# A nanobody against an ArnR1-like winged helix-turn-helix domain

Look first at a glutamate on the target's opening helix. It carries a negative charge in the middle of the binding site, with small and hydrophobic residues before it and lysines just beyond. Our target is an ArnR1-like winged helix-turn-helix domain-containing protein from a Candidatus Woesearchaeota archaeon, possibly just one domain of it.

Here is the target: MKEAFKATILEFLLKKNCIGGAHTPLDRVKSCIELHSKQDKKEFEQALDELVKENWVISASKRTGKGTDTHLSLNPRTLNQISEYLRTH

And here is the starting nanobody: QVQLQESGGGLVQAGGSLRLSCAASGRTSSIGNMGWFRQAPGKEREFVATIRLSDGKTYYTDSVKGRFTISRDNAKNTVYLQMNSLKPDDTAVYYCAAKRLFLKSVKTAISYSYWGQGTQVTVSS

The predicted pose of the binder on its target:
């Protein structure tokens, strides 16, 4: 169900308006997603890796008061591609 | 993509019953929950009920518990909302909605990706 995780990640970020400089912590994304089995966790990580490799999701390390956290946002240059993906998935 | 088609709305007197239906077509394997929201004029769309398609677990807003029952027919890709003991306050446009797999939140409209056109339910006193 890797494609289902890709759609879920993209829809979450889009609906929360996490685009470009408007990012959200990876841990917040994970906290909103059902990851019950080892297989779910593996497929989630694969889905996220693909979105970053395709340059649809920007993954960045951010310094916070709690150290360094991974943050995610949608690449604004790929929003048309993302919207079409969500329409068909 | 998923298309949702509602039916069963109408006019009913207080204390009466209606049964709403929502048929899903398209890529239905990607759907985790199907359910109902409602919107009265001048109000925000509110959660009514949802059912998780994998195991049939149901969720209801407090004001409809004991009066409304959501159910599913897997063979028809259809969910139903049986509405009993209807009150004038139940008057609204009722929207069928479908949520993708894996999002935890089931009671908020933002979690739902696909929406029907809505069906009017009017409860007269």
């Amino acid at each position: 169900m890797k494609e289902a995780f890709k759609a879920t990640i993209l829809e979450f970020l889009l609906k929360k308006n996490c685009i470009g400089g408007a990012h959200t912590p990876l841990d917040r994304v994970k906290s909103c997603i059902e990851l019950h089995s080892k297989q779910d966790k593996k497929e989630f990580e694969q889905a996220l890796d693909e979105l970053v490799k395709e340059n649809w999701v920007i993954s960045a390390s951010k310094r916070t008061g709690k150290g360094t956290d991974t943050h995610l946002s949608l690449n604004p240059r790929t929003l048309n591609q993302i919207s079409e993906y969500l329409r068909t998935h | 993509q998923v298309q949702l088609q509602e039916s069963g709305g109408g006019l009913v007197q207080a204390g009466g019953s209606l049964r709403l239906s929502c048929a899903a077509s398209g890529r239905t394997s990607s759907i985790g929950n199907m359910g109902w929201f409602r919107q009265a004029p001048g109000k925000e769309r509110e959660f009514v009920a949802t059912i998780r398609l994998s195991d049939g677990k149901t969720y209801y807003t407090d004001s409809v518990k004991g009066r409304f029952t959501i159910s599913r027919d897997n063979a028809k890709n259809t969910v139903y909302l049986q509405m009993n003991s209807l009150k004038p306050d139940d008057t609204a446009v009722y929207y069928c909605a479908a949520k993708r797999l894996f999002l935890k939140s089931v009671k908020t409209a933002i979690s739902y990706s696909y929406w029907g056109q809505g069906t009017q339910v009017t409860v007269s006193s």

Residues are numbered sequentially along each chain, without an antibody numbering scheme. Every structure and binding effect we discuss is computed, and none has been measured.

Our glutamate is Glu11. The nanobody meets it mainly through CDR3, a loop that also reaches the target's N-terminus, the stretch from Ser31 to Glu34, and the C-terminus. Each variant is built on the best design so far, the incumbent, and compared with it.

## 1. Phe102Gly/Ile110Glu/Ser111Asn

We begin with three CDR3 edits. Phe102 rests against the target's Met1, Ala4 and Phe5 and forms a backbone hydrogen bond with Glu34. Ile110 lies against target Lys15 and bonds to it through its own backbone, while Ser111 only grazes that lysine.

Predicted affinity decreases, and the starting design stays. The variant cannot be placed reliably on the target. Removing the ring is a plausible cause, but we cannot separate the edits.

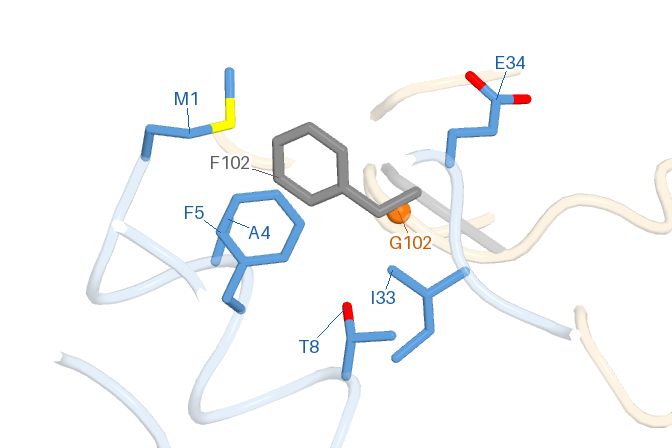
Phe102Gly near target Met1, Ala4 and Phe5, with the old side chain gray, the new residue orange and the target's residues blue. The close-ups each come from a single predicted structure, whose polar contacts are dashed; the text counts only contacts that most of the models share.

## 2. Phe102Tyr

Now the ring that covers target Met1, Ala4 and Phe5 gains a hydroxyl.

Predicted affinity is essentially unchanged, so we keep phenylalanine. Tyrosine makes the same contacts, including the backbone bond to Glu34. The shared ring seems to do the work.

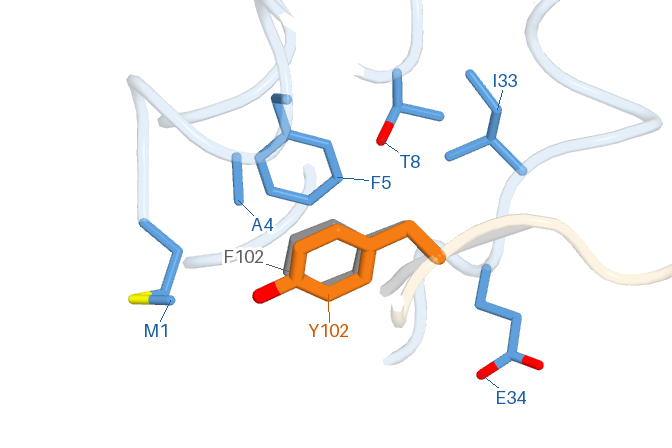
Phe102Tyr beside target Met1, Ala4, Phe5 and Glu34.

## 3. Arg100Phe/Leu101Ala/Lys104Arg

In CDR3, Arg100 forms a salt bridge with target Glu11, touches Ala7 and hydrogen-bonds to the backbones of Leu86 and His89. Leu101 bonds to Thr8 through its backbone. Lys104 lies along target Ser31 to Glu34, bonding to the backbones of Ser31 and Cys32.

Together these edits decrease predicted affinity and are dropped. No dependable pose emerges. Phenylalanine cannot supply arginine's charge or side-chain hydrogen bonds, which may explain the loss, though the other edits could contribute.

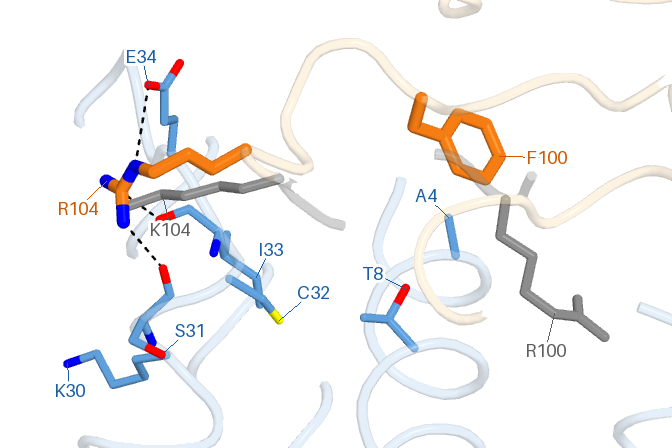
Lys104Arg and Arg100Phe, with target Ala4, Thr8 and Lys30 through Glu34.

## 4. Leu101Trp/Phe102Asn/Ser113Tyr

Here we change Leu101, with its backbone bond to target Thr8; Phe102, on the hydrophobic patch; and Ser113, a CDR3 residue hydrogen-bonded to target Glu11.

The incumbent stays, because predicted affinity decreases. The binding arrangement becomes uncertain. Either added bulk or the lost ring at 102 could be responsible.

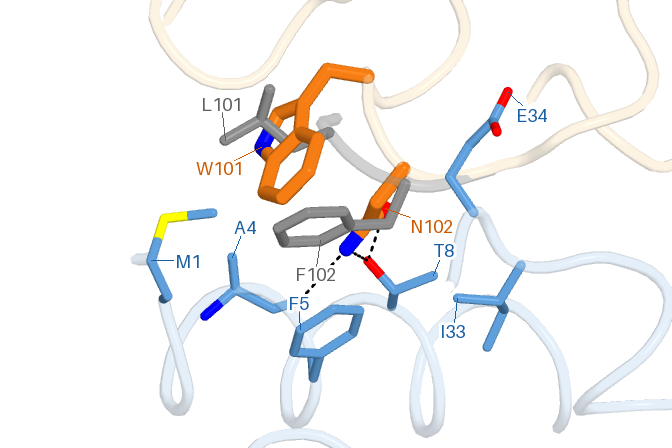
Phe102Asn and Leu101Trp near target Met1, Ala4, Phe5 and Thr8.

## 5. Ser113Asp

Next, the serine that bonds to target Glu11 changes alone.

We see a decrease in predicted affinity and retain serine. No trustworthy pose is found, but the chemistry suggests a reason: aspartate replaces a small hydrogen-bond donor with a negative charge, right beside a glutamate.

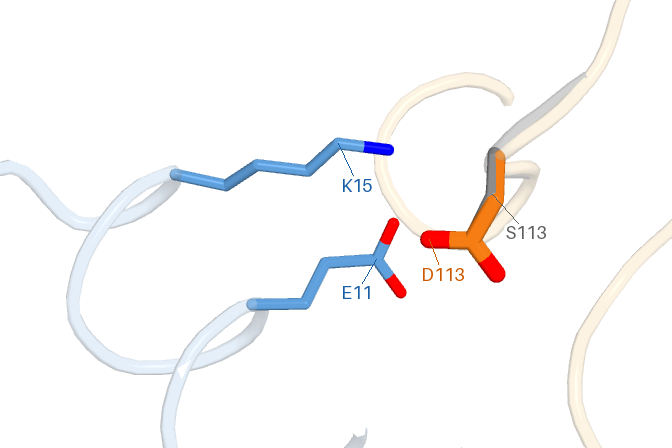
Ser113Asp laid onto the incumbent's pose, beside target Glu11 and Lys15.

## 6. Leu103Ile

Leu103, in CDR3, sits against target Thr8. This edit moves the branch in its side chain.

Predicted affinity holds about level, and leucine stays. Isoleucine also reaches Thr8, so the exact shape appears to matter little.

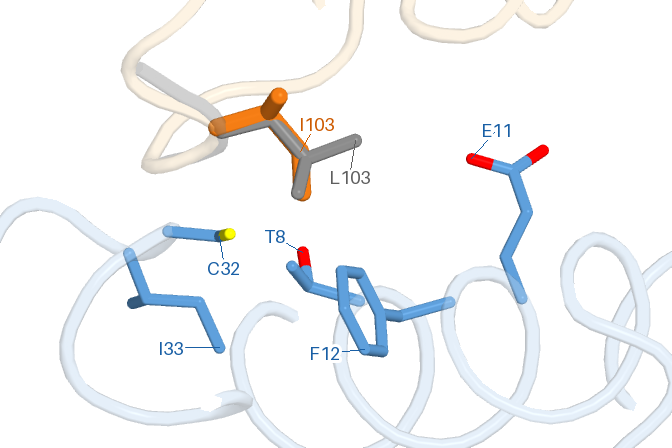
Leu103Ile among target Thr8, Glu11, Phe12 and Cys32.

## 7. Leu103Asn

The same leucine on target Thr8 now gives way to a polar residue of similar size.

There is no appreciable change in predicted affinity, and the incumbent remains. Asparagine only brushes Thr8, Cys32 and Glu34. Hydrophobic contact here apparently contributes little.

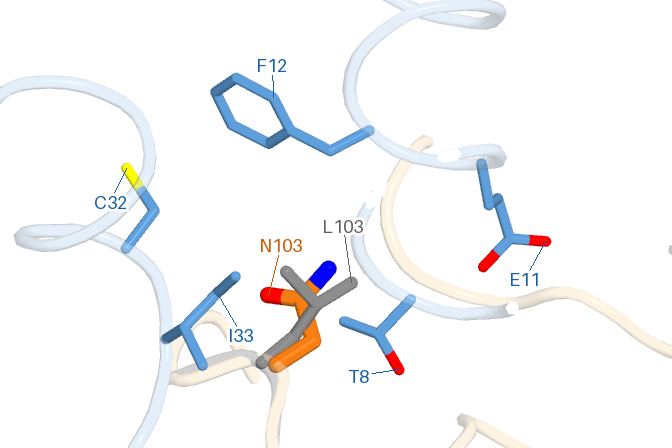
Leu103Asn with target Thr8, Phe12, Cys32 and Ile33.

## 8. Phe102Asp

We return to the ring on target Met1, Ala4 and Phe5, substituting a short acid.

Predicted affinity decreases, so the edit is discarded. The model finds no convincing placement. Aspartate probably cannot cover the nonpolar patch as a ring does, and its charge would sit near Glu34.

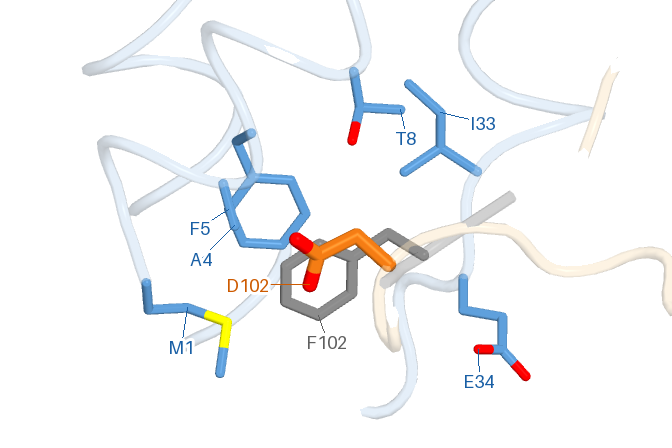
Phe102Asp beside target Met1, Ala4, Phe5 and Glu34.

## 9. Arg52Lys/Leu101Lys

Arg52, in CDR2, has no steady contact with the target. Leu101 contributes its backbone bond to target Thr8.

The pair increases predicted affinity, giving us a new incumbent. Lys52 lightly touches target Glu34, and Lys101 preserves the Thr8 bond. A better-placed positive charge near Glu34 might help, but neither edit is tested alone.

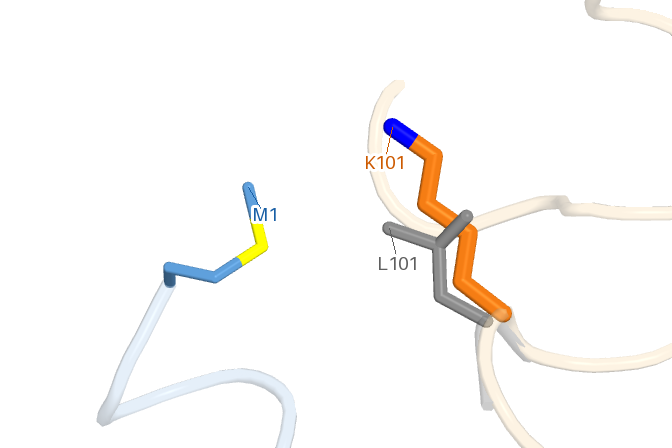
Leu101Lys with target Met1.

## 10. Ser111Asp

Ser111 sits in CDR3 at the fringe of the interface, just brushing target Lys15.

With aspartate, predicted affinity increases, and we carry the edit forward. Contact with Lys15 remains faint, while the nanobody's Arg100 regains contact with target Ala7. No salt bridge appears at 111, so longer-range attraction to Lys15 and Lys16, or a steadier loop, is our tentative explanation.

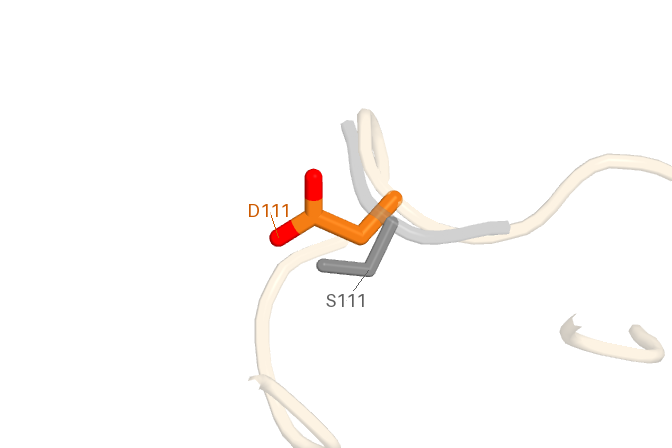
Ser111Asp, with no target residue close enough to be drawn.

## 11. Leu103Lys

In the present incumbent, Leu103 makes only glancing contact with target Thr8, Phe12, Cys32 and Glu34. What does a positive charge do here?

It decreases predicted affinity, and leucine is retained. Lys103 lies against Thr8 and Glu11 and even forms a salt bridge with Glu11, but it also approaches target Lys15. Repulsion may outweigh the new bridge, which would fit the tolerance of neutral isoleucine and asparagine.

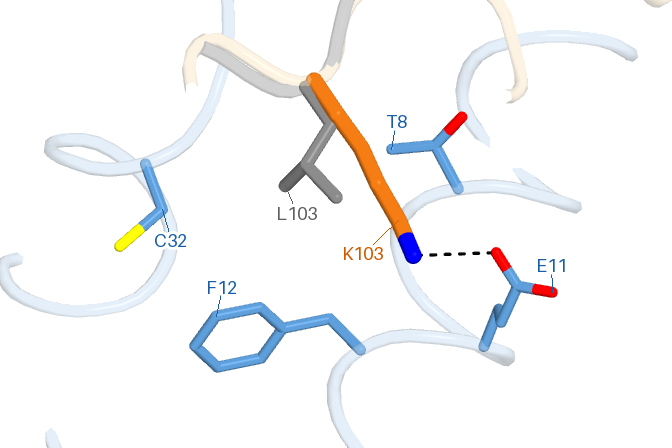
Leu103Lys among target Thr8, Glu11, Phe12 and Cys32.

## 12. Arg27Leu

Over in CDR1, Arg27 hydrogen-bonds to the backbone of target Thr88 and leans on His89.

Predicted affinity increases, and this variant becomes the incumbent. Yet Leu27 makes no lasting contact with the target. The contacts do not explain the gain, though the arginine's hydrogen bond seems dispensable.

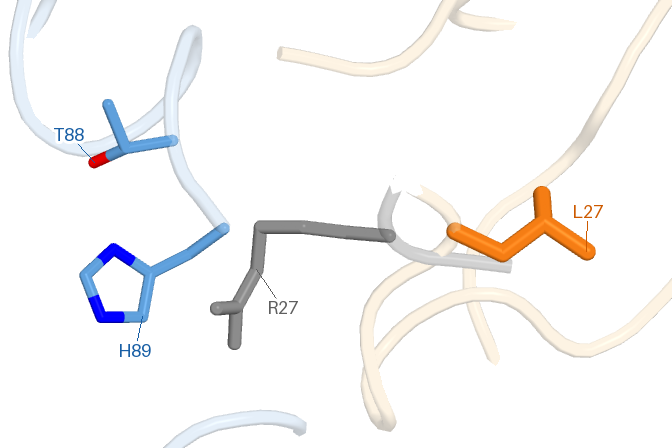
Arg27Leu near target Thr88 and His89.

## 13. Phe102Ser/Ser113Arg

Phe102 still covers target Met1, Ala4 and Phe5, and Ser113 still bonds to Glu11. One becomes small and polar, the other long and positive.

The result is a large decrease in predicted affinity, and neither edit is kept. No reliable pose remains. Arginine might in principle pair with Glu11, but any benefit or harm is confounded with losing the ring.

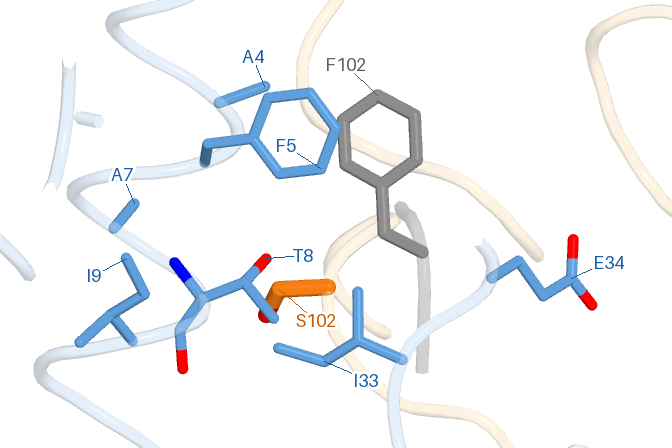
Phe102Ser laid onto the incumbent's pose, near target Ala4, Phe5, Thr8 and Ile33.

## 14. Lys104Met/Ser113Leu

Both edits make a polar residue hydrophobic. Lys104 runs along target Ser31 to Glu34, with its side chain bonded to the Ser31 backbone, and Ser113 engages Glu11.

Predicted affinity decreases sharply, leaving the incumbent in place. The complex has no well-defined arrangement. Neither new side chain can donate the old hydrogen bond, a likely cost that we cannot apportion between them.

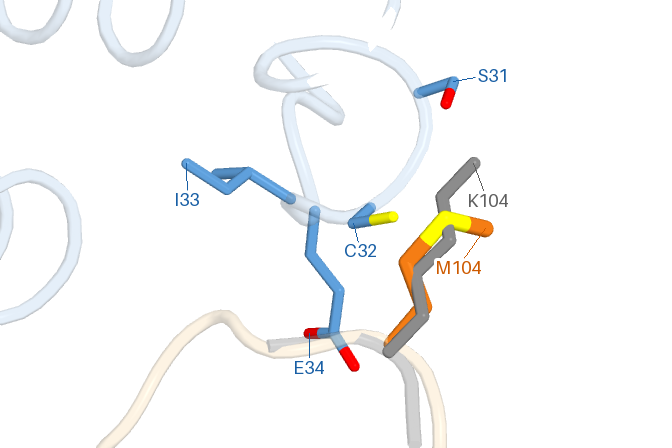
Lys104Met alongside target Ser31, Cys32, Ile33 and Glu34.

## 15. Leu53Trp/Ser54Asn/Lys99Leu

Leu53 and Ser54 belong to CDR2, and Lys99 to CDR3. None touches the target consistently.

This combination brings an increase in predicted affinity, and all three edits go forward. The new residues also lack steady target contacts, but the nanobody's Leu27 now settles against target His89. An indirect effect on loop shape is possible, with no single edit earning the credit.

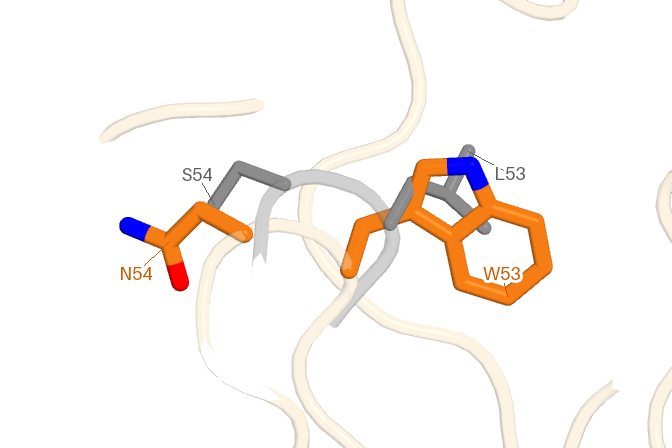
Leu53Trp and Ser54Asn, with no target residue near enough to be drawn.

## 16. Asp111Gly

Asp111 only skims target Lys15 and Lys16. Glycine removes its side chain altogether.

Predicted affinity decreases steeply, so aspartate stays. Gly111 makes faint contact with Glu11 and Lys15, and neighboring Ile110 loses its backbone bond to Lys15. Losing the charge while adding flexibility probably unsettles this stretch, consistent with aspartate's earlier advantage over serine.

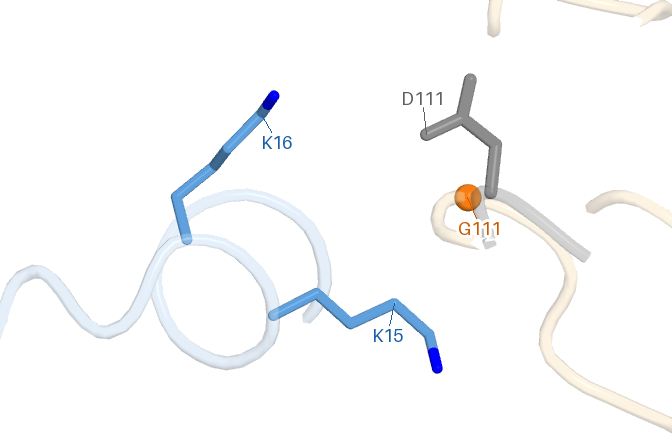
Asp111Gly near target Lys15 and Lys16.

## 17. Phe102Ile

This time the ring on target Met1, Ala4 and Phe5 becomes a branched hydrophobic side chain.

The decrease in predicted affinity is large, and we keep phenylalanine. Isoleucine retains Phe5 and the Glu34 backbone bond, but trades Met1 and Ala4 for Thr8 and Ile33. Elsewhere, the nanobody's Tyr114 gains a bond to the backbone of target His89. However, Lys52 loses the salt bridge it has by now formed with Glu34, Leu27 leaves Thr88, and Arg100 sits less closely against Glu11. Given that tyrosine is tolerated, the patch seems to need a broad, flat ring as well as hydrophobicity.

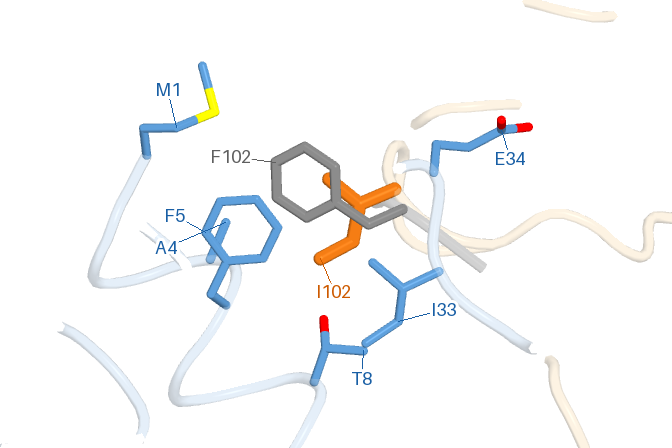
Phe102Ile among target Met1, Ala4, Phe5, Thr8 and Ile33.

## What this target wants

The best design overall is variant 15, carrying Arg27Leu/Arg52Lys/Leu53Trp/Ser54Asn/Lys99Leu/Leu101Lys/Ser111Asp. Its predicted affinity is far higher than that of the starting design, although its modelled interface is only moderately certain.

Its sequence is: QVQLQESGGGLVQAGGSLRLSCAASGLTSSIGNMGWFRQAPGKEREFVATIKWNDGKTYYTDSVKGRFTISRDNAKNTVYLQMNSLKPDDTAVYYCAALRKFLKSVKTAIDYSYWGQGTQVTVSS

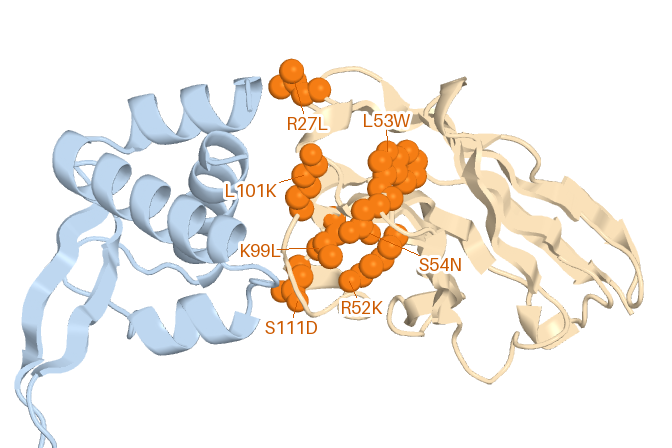
The final complex, with the target pale blue, the nanobody pale orange and side chains that differ from the start as orange spheres.

The predictions favor an interface carried by CDR3. They call for an aromatic ring at 102, over target Met1, Ala4 and Phe5, and a small hydrogen-bond donor at 113, facing Glu11. They also support keeping Arg100, which links Glu11 to the target's C-terminus, and Lys104, which follows Ser31 to Glu34, though neither is edited alone. The backbone of 101 holds target Thr8, and those of 110 and 112 hold Lys15.

Around that core, the predictions favor aspartate at 111 near the target's lysines, a neutral residue at 103 and leucine over arginine at 27. Lysines at 52 and 101 are supported only as a pair, with Lys52 bridging to target Glu34, and Trp53, Asn54 and Leu99 only as a group.

The changes to avoid, on these predictions, are losing the ring at 102, glycine at 111, an acid at 113 beside Glu11, and a lysine at 103, where reaching for Glu11 also brings it close to the target's Lys15.